A minibinder against N(6)-hydroxylysine O-acetyltransferase

The starting design was a 94-residue minibinder that sat against N(6)-hydroxylysine O-acetyltransferase from Oligella urethralis, pairing a strand with one of the target's and laying helices over the neighboring surface. All structures and outcomes here were computed, not measured.

Target sequence: MPTADLPSQFVVKLPDFDVGFHEVRFPFDVPLLHKWLNTKHTIEQWQLNKSLAELLVHFEKAVHDEHQELYLISCDGVPFAYCEIYTASYDRLAKYYKVDPLDVGWHVLIGEREFLGKSFAENLVFAISHFVFSQTESRRIIVEPDVRVKWYVIFKKICLH

Starting binder sequence: LIVIVIIHRDIFMSLSYRDARRYLRRQFQRAARAAAEADEAGVPADEVAVIDNAEDPNELTEEEEEEDREAEALEDNPEYQEAMWRHIPYKPPQ

Folding the sequences together gives this model.
């Protein structure tokens, strides 16, 4: 499992700020995750807008899953995002491409609304990718973008106006 | 339609921070374009598109070069940025 090589803490230094990774601590971090998962902009995609008690059950199970590691992510020490970094051969996508046992995938959410602009998402994707490639033997990251989000259509509309 | 984006260690880790960010944006832009084209063509739900580009990450069409310039100009555009983050790294429903 390539994700077993991931450390509990790591820092990716960017030109303008540092991105910190801290392994989720059950149950200490669940109140923050509860806040983010019940925030309007995360609900549609994550579908975990549950009570604190329900999320304690969910995250107790999730932190013991052997195929993934869970992280809180900070910008200069301020927590703003959450990711799940998983061994891709155990994911549902594995039946649709030629799988490598070292393949890694991830899911990410930005929990704090002020971090939704100014290329924070691009820097976050960079930081997670750097974390994976620098700390594991993985040669490929495998991710599935949300095709329900019509990003290309929105992009072309903006450029025409 | 299922779109799979592959990010390659040897490409990503060989690039500067700026060029690596550009490489990542390009992979996801190609995924979003493929999804839009599949919607227009009425492609079956079980079709799979793989965005790999392992062998020549810097070879762009004229259209891709223009789109890259346009995307860079939208760094401060809130509508673009919100759509981008919602498209990239999501968790599918269980």
């Amino acid at each position: 499992m390539p994700t077993a090589d991931l450390p509990s803490q790591f820092v990716v230094k960017l030109p303008d700020f540092d991105v910190g990774f801290h392994e989720v601590r059950f149950p200490f971090d669940v109140p923050l995750l509860h806040k983010w998962l019940n925030t309007k902009h995360t609900i549609e995609q994550w579908q975990l807008n549950k009570s604190l008690a329900e999320l304690l059950v969910h995250f107790e199970k999730a932190v013991h899953d052997e195929h993934q590691e869970l992280y809180l992510i900070s910008c200069d020490g301020v927590p703003f995002a959450y990711c799940e970094i998983y061994t891709a051969s155990y994911d549902r996508l594995a039946k649709y491409y030629k799988v490598d046992p070292l393949d890694v995938g991830w899911h990410v959410l930005i929990g704090e609304r002020e971090f939704l602009g100014k290329s924070f998402a691009e820097n976050l994707v960079f930081a997670i990718s750097h974390f994976v490639f620098s700390q594991t033997e993985s040669r490929r990251i495998i991710v599935e973008p949300d095709v329900r989000v019509k990003w290309y259509v929105i992009f072309k509309k903006i450029c025409l106006h | 339609l299922i779109v799979i984006v592959i990010i390659h260690r040897d490409i990503f880790m060989s690039l500067s921070y700026r060029d690596a960010r550009r490489y990542l944006r390009r992979q996801f832009q190609r995924a979003a374009r493929a999804a839009a084209e599949a919607d227009e063509a009425g492609v079956p739900a079980d079709e799979v598109a793989v965005i790999d580009n392992a062998e020549d990450p810097n070879e762009l069409t004229e259209e891709e070069e223009e789109e890259d310039r346009e995307a860079e100009a939208l760094e401060d555009n809130p509508e673009y940025q919100e759509a981008m983050w919602r498209h990239i790294p999501y968790k599918p429903p269980q």

The binder's first strand made backbone hydrogen bonds to target Ile141 and Val143. Its first helix covered target Phe133, and its second ran from target Phe126 to Trp151 and Tyr152. The third helix met target Phe155, while the fourth passed Trp151 and led into a tail beside target His107.

Trial 1 combined R9K and E75R, and the predicted affinity about equaled that of the starting design. In the binder's first helix, Arg9 had hydrogen bonded to the backbone of target Phe133, Thr136 and Ser138. Lysine kept only the Phe133 bond among these but avoided the close approach of like charges at target Arg139, perhaps a fair exchange. In a binder loop, Arg75 only grazed target Ser119, where glutamate had rested. Neither change was kept.

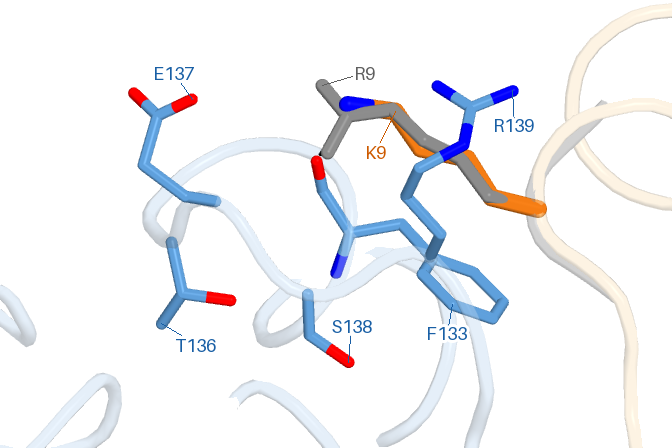
R9K beside target Phe133, Thr136, Ser138 and Arg139, with the old side chain gray, the new one orange and target residues blue. Throughout, dashed lines are the polar contacts of just the one model drawn; the text counts only contacts that most of the models share.

Trial 2 introduced Q29M and E79K, which were predicted to favor complex formation. In the binder's second helix, Gln29 had touched target Trp151; methionine also reached Tyr152 and Phe155. A flexible, nonpolar side chain plausibly suited this aromatic patch better than an amide. In the fourth helix, Lys79 made little of the contact that glutamate had made with target Ile154 and Ile158. Neither change was tested alone, and both were carried forward in the best design so far.

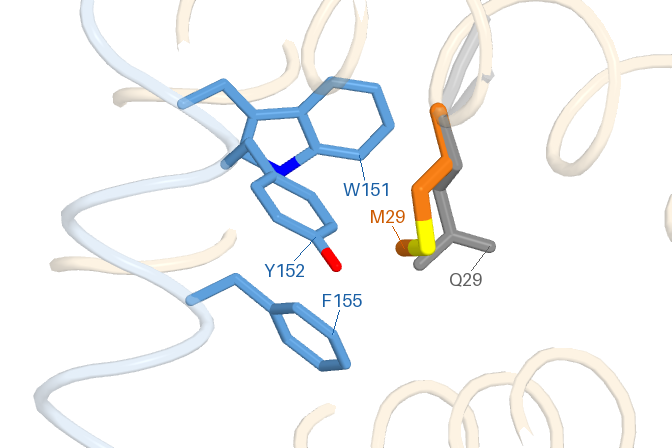
Q29M beside target Trp151, Tyr152 and Phe155.

After D10N and F28Y in trial 3, computed affinity stood roughly level with that of the best design so far. Binder Asn10 gave up the aspartate's salt bridge to target Arg139. In the second helix, Tyr28 retained the ring's contacts with target Val143, Pro145 and Trp151 and added Val125. Either the effects offset each other or both were small, and the pair was dropped.

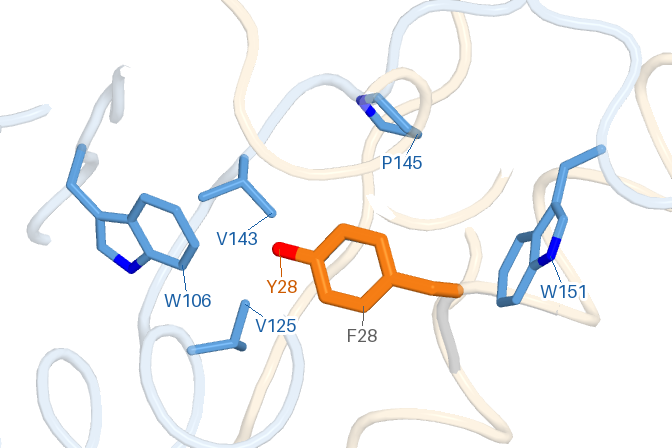
F28Y among target Trp106, Val125, Val143, Pro145 and Trp151.

In trial 4, R9H and E67V conferred about the same predicted affinity as the best design so far. Binder His9 exchanged arginine's side-chain bonds to the target backbone for a hydrogen bond to target Arg139. In the third helix, Val67 still touched target Phe155 but lacked the glutamate's hydrogen bond to Tyr152 and salt bridge to Lys156. These polar links appeared dispensable, though neither change was adopted.

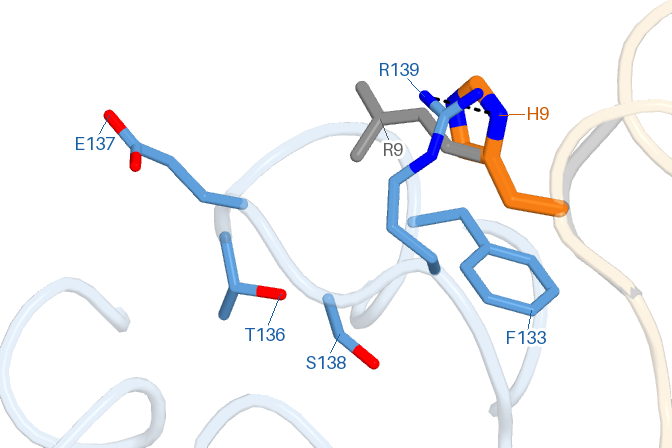
R9H beside target Phe133 and the loop from Thr136 to Arg139.

Trial 5 paired A83P with K91L, which were predicted to disfavor complex formation. Binder Ala83 had rested against target Trp151 and Ile154, while Lys91 in the tail had lain along target Trp46 and His107 and formed a salt bridge with Glu84. Neither replacement held a lasting contact. Proline, which lacks a backbone amide hydrogen, may have disturbed the fourth helix, and leucine could not pair with an acid. Either could have caused the decline, and both were discarded.

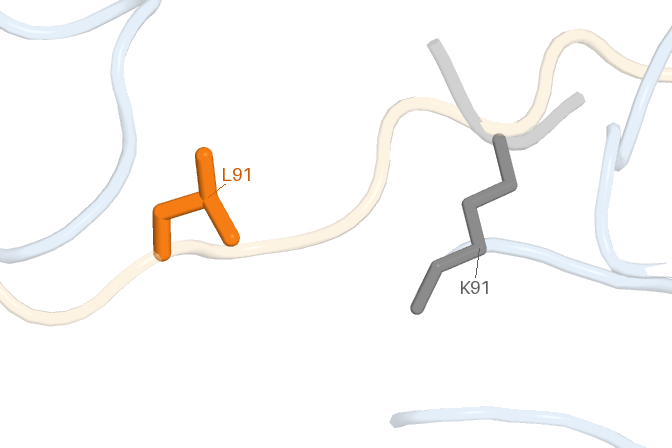
K91L, with the old binder laid onto the new pose and no target residue near enough to draw.

With I4V and R33K in trial 6, modelled affinity stayed about level with that of the best design so far. Valine in the binder's first strand met target Leu93 and Tyr97 as isoleucine had, and lysine in the second helix took over arginine's contact with target Tyr152. These conservative changes preserved both chemistry and partners, and were not retained.

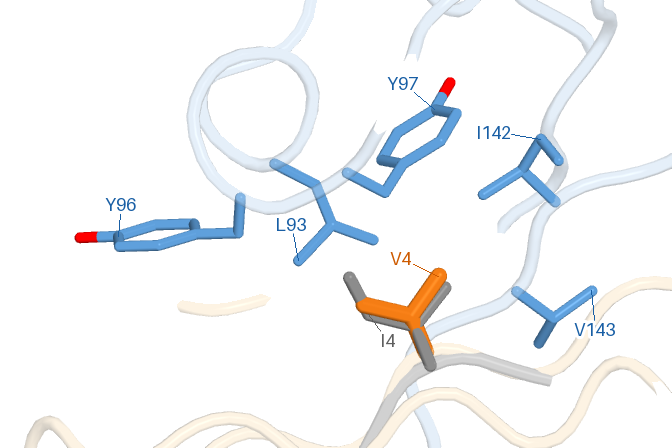
I4V near target Leu93, Tyr96, Tyr97 and Ile142.

The predicted affinity conferred by I7F and R21L in trial 7 roughly matched that of the best design so far. On the binder strand, the larger Phe7 added target Val143 to its contacts with Phe133 and Ile141. In the second helix, Leu21 stayed against target Glu122 and Phe126 but lost arginine's salt bridge to the former. Extra nonpolar contact may have balanced the lost charge pair. Both changes were set aside.

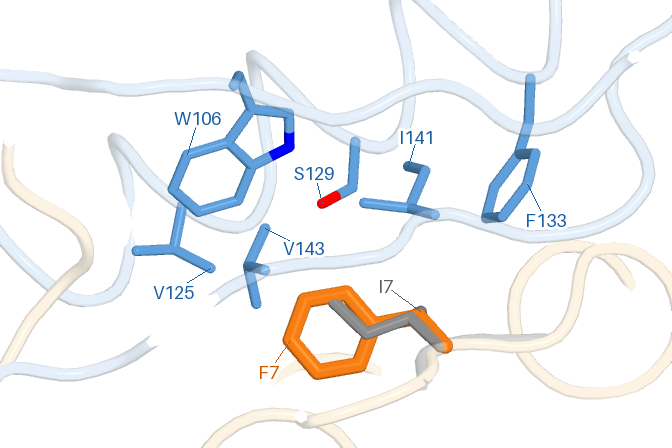
I7F among target Trp106, Phe133, Ile141 and Val143.

Trial 8 brought R9I and A36M, which were expected to leave complex formation largely unaffected. Binder Ile9 could make no side-chain hydrogen bonds, yet like arginine, lysine and histidine it touched target Phe133 and kept a main-chain bond to Arg139. Those shared features may have been what mattered there. In the second helix, Met36 extended alanine's contact with target Tyr152 to Val153. Neither was carried forward.

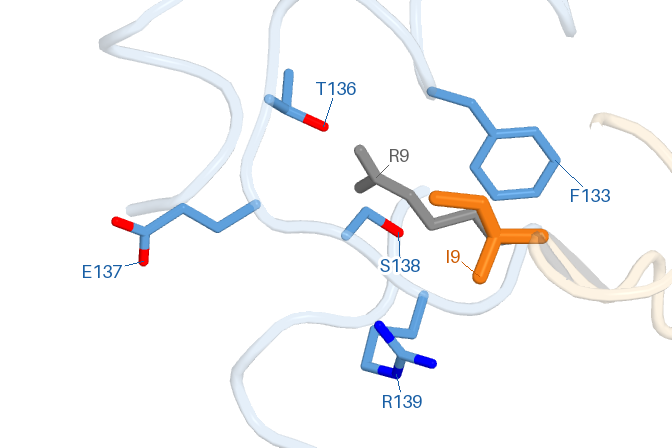
R9I beside target Phe133, Thr136, Ser138 and Arg139.

After A83I and Y90K in trial 9, computed affinity stood about even with that of the best design so far. Binder Ile83 preserved the contacts with target Trp151 and Ile154, suggesting that bulk there had not been the difficulty in trial 5. In the tail, Lys90 left the tyrosine's partners, target Glu144, Pro145 and Asp146, but kept Gln45 and gained Trp46. The pair was not kept.

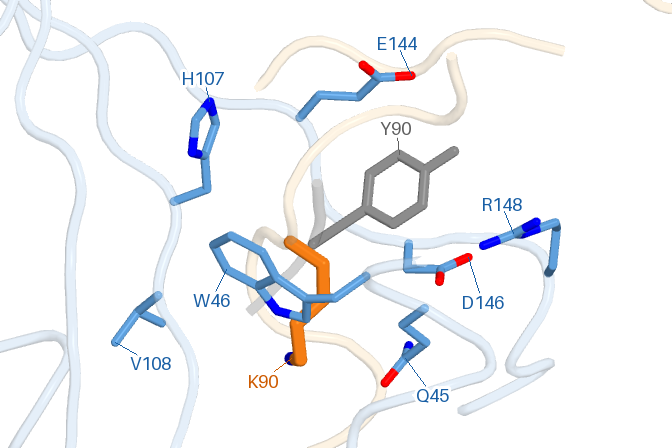
Y90K near target Gln45, Trp46, Glu144 and Asp146.

Trial 10 made Q81I and W85F in the fourth helix, and these were predicted to disfavor complex formation. Binder Ile81 touched target Gly117 as glutamine had. Phe85 retained the tryptophan's contacts with target Ile110, Leu116 and Ala121 but lost His41 and Leu109. The contacts did not establish whether the altered ring or the loss of the polar glutamine was responsible. Both changes were rejected.

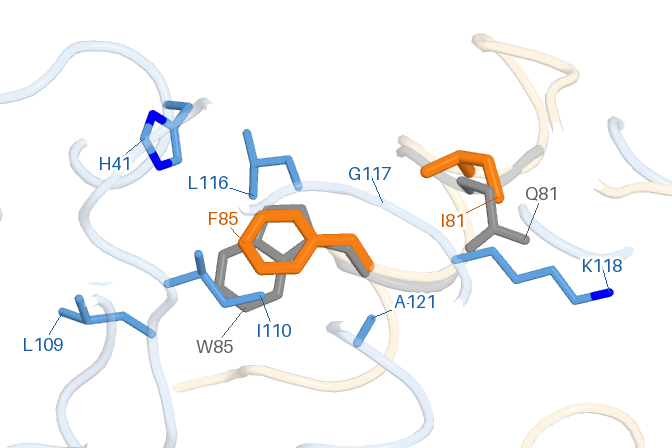
W85F and Q81I near target His41, Leu109, Ile110, Leu116, Gly117 and Ala121.

In trial 11, W85A and P89S conferred a predicted affinity exceeding that of the best design so far. Of the tryptophan's partners, binder Ala85 kept only target Leu116, and Ser89 in the tail merely brushed target Val108, where proline had rested. Elsewhere, binder Glu82 gained a salt bridge to target Arg113 and contact with Leu116, and binder Arg25 settled against target Glu122. Removing a bulky ring and a rigid proline may have let the helix and tail reseat, although the local contacts alone did not explain the gain. The result also argued against reading trial 10 as a simple loss of bulk. Both changes were carried forward.

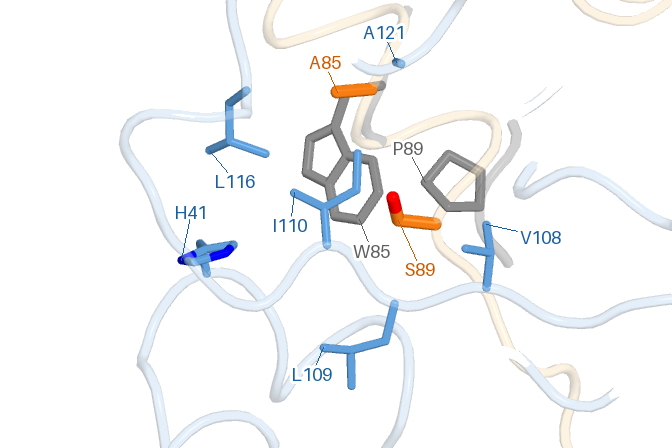
W85A and P89S near target His41, Val108, Leu109, Ile110 and Leu116.

Following E75K and M84F in trial 12, modelled affinity stood about level with that of the new best design so far. Binder Lys75 withdrew from target Lys118 and scarcely met Ser119, as might be expected of like charges. In the fourth helix, Phe84 added target Ala121 to methionine's contacts with Glu122 and Trp151, while binder Arg25 lost its salt bridge to target Glu122. Neither change was retained.

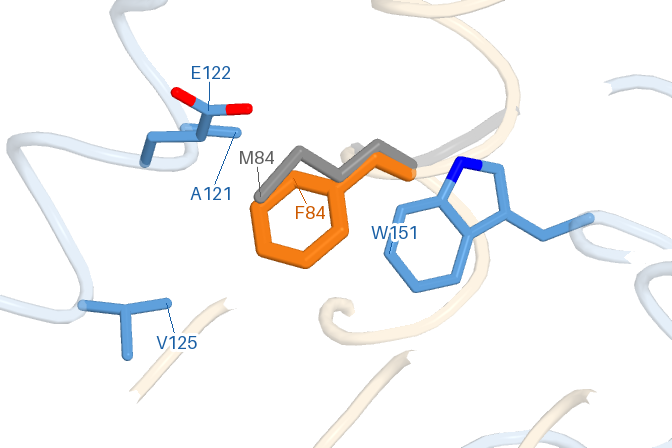
M84F among target Ala121, Glu122, Val125 and Trp151.

Trial 13 joined A36E to M84F, giving a predicted affinity about equal to that of the best design so far. Binder Ala36 had hardly reached the target, whereas glutamate formed a salt bridge with target Lys150 and touched Val153. Binder Phe84 again added target Ala121. The new contacts brought no evident benefit, perhaps because others disappeared, including a backbone bond from binder Tyr90 to target Val108. The pair was dropped.

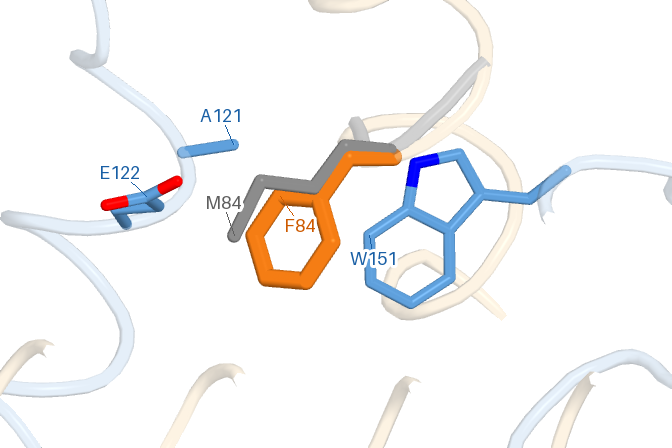
M84F beside target Ala121, Glu122 and Trp151.

A83G and H87F, in trial 14, were predicted to leave complex formation essentially unaffected. Binder Gly83 lost most of alanine's contact with target Trp151. A turn further along the fourth helix, Phe87 preserved histidine's contacts with target Pro145, Val149 and Trp151 and its backbone bond to Asp146, against which it now also leaned. Either ring seemed to fit, and neither change was adopted.

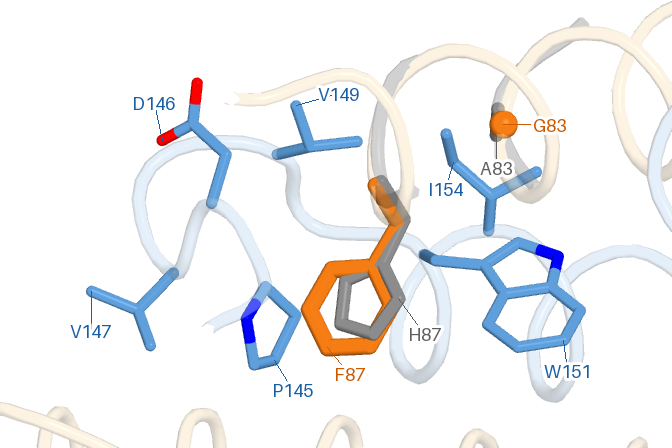
H87F and A83G near target Pro145, Asp146, Val149, Trp151 and Ile154.

After M84F and H87F in trial 15, computed affinity remained roughly level with that of the best design so far. Binder Phe84 reached target Ala121 and Val125 beyond methionine's partners, and binder Phe87 made the same contacts as in the preceding trial. As in every trial with Phe84, binder Arg25 lost contact area against target Glu122, hinting that the ring gained some contacts at the expense of others. These changes were not kept.

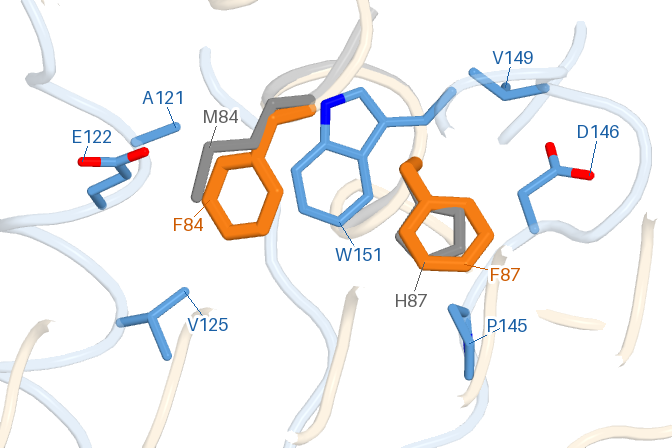
H87F and M84F among target Ala121, Glu122, Val125, Pro145, Asp146 and Trp151.

The best design overall came from trial 11 and carried Q29M, E79K, W85A and P89S. It was predicted to bind far better than the starting design, and its interface was modelled with confidence.

Final binder sequence: LIVIVIIHRDIFMSLSYRDARRYLRRQFMRAARAAAEADEAGVPADEVAVIDNAEDPNELTEEEEEEDREAEALEDNPKYQEAMARHISYKPPQ

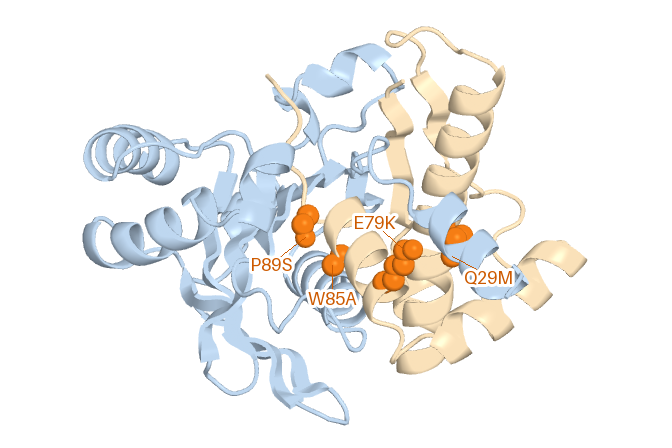
The final complex, with the target pale blue, the binder pale orange and the side chains that differ from the start as orange spheres.

The predictions favored a binder whose nonpolar strand paired through positions 5 and 7 with target Val143 and Ile141, and whose Phe12, Tyr17 and Leu24, never varied, covered target Phe126. Around target Trp151 they supported rings at binder positions 28 and 87 and a nonpolar side chain at 84, and they favored methionine at 29 together with lysine at 79. Near target Leu116 and Val108, they preferred the small pair of binder Ala85 and Ser89. Binder position 9 accepted varied side chains, and added bulk at 7, 36 or 84 brought no clear advantage in the pairs tried. The combinations to avoid were isoleucine at 81 with phenylalanine at 85, and a helix proline at 83 with leucine replacing the Lys91 that paired with target Glu84.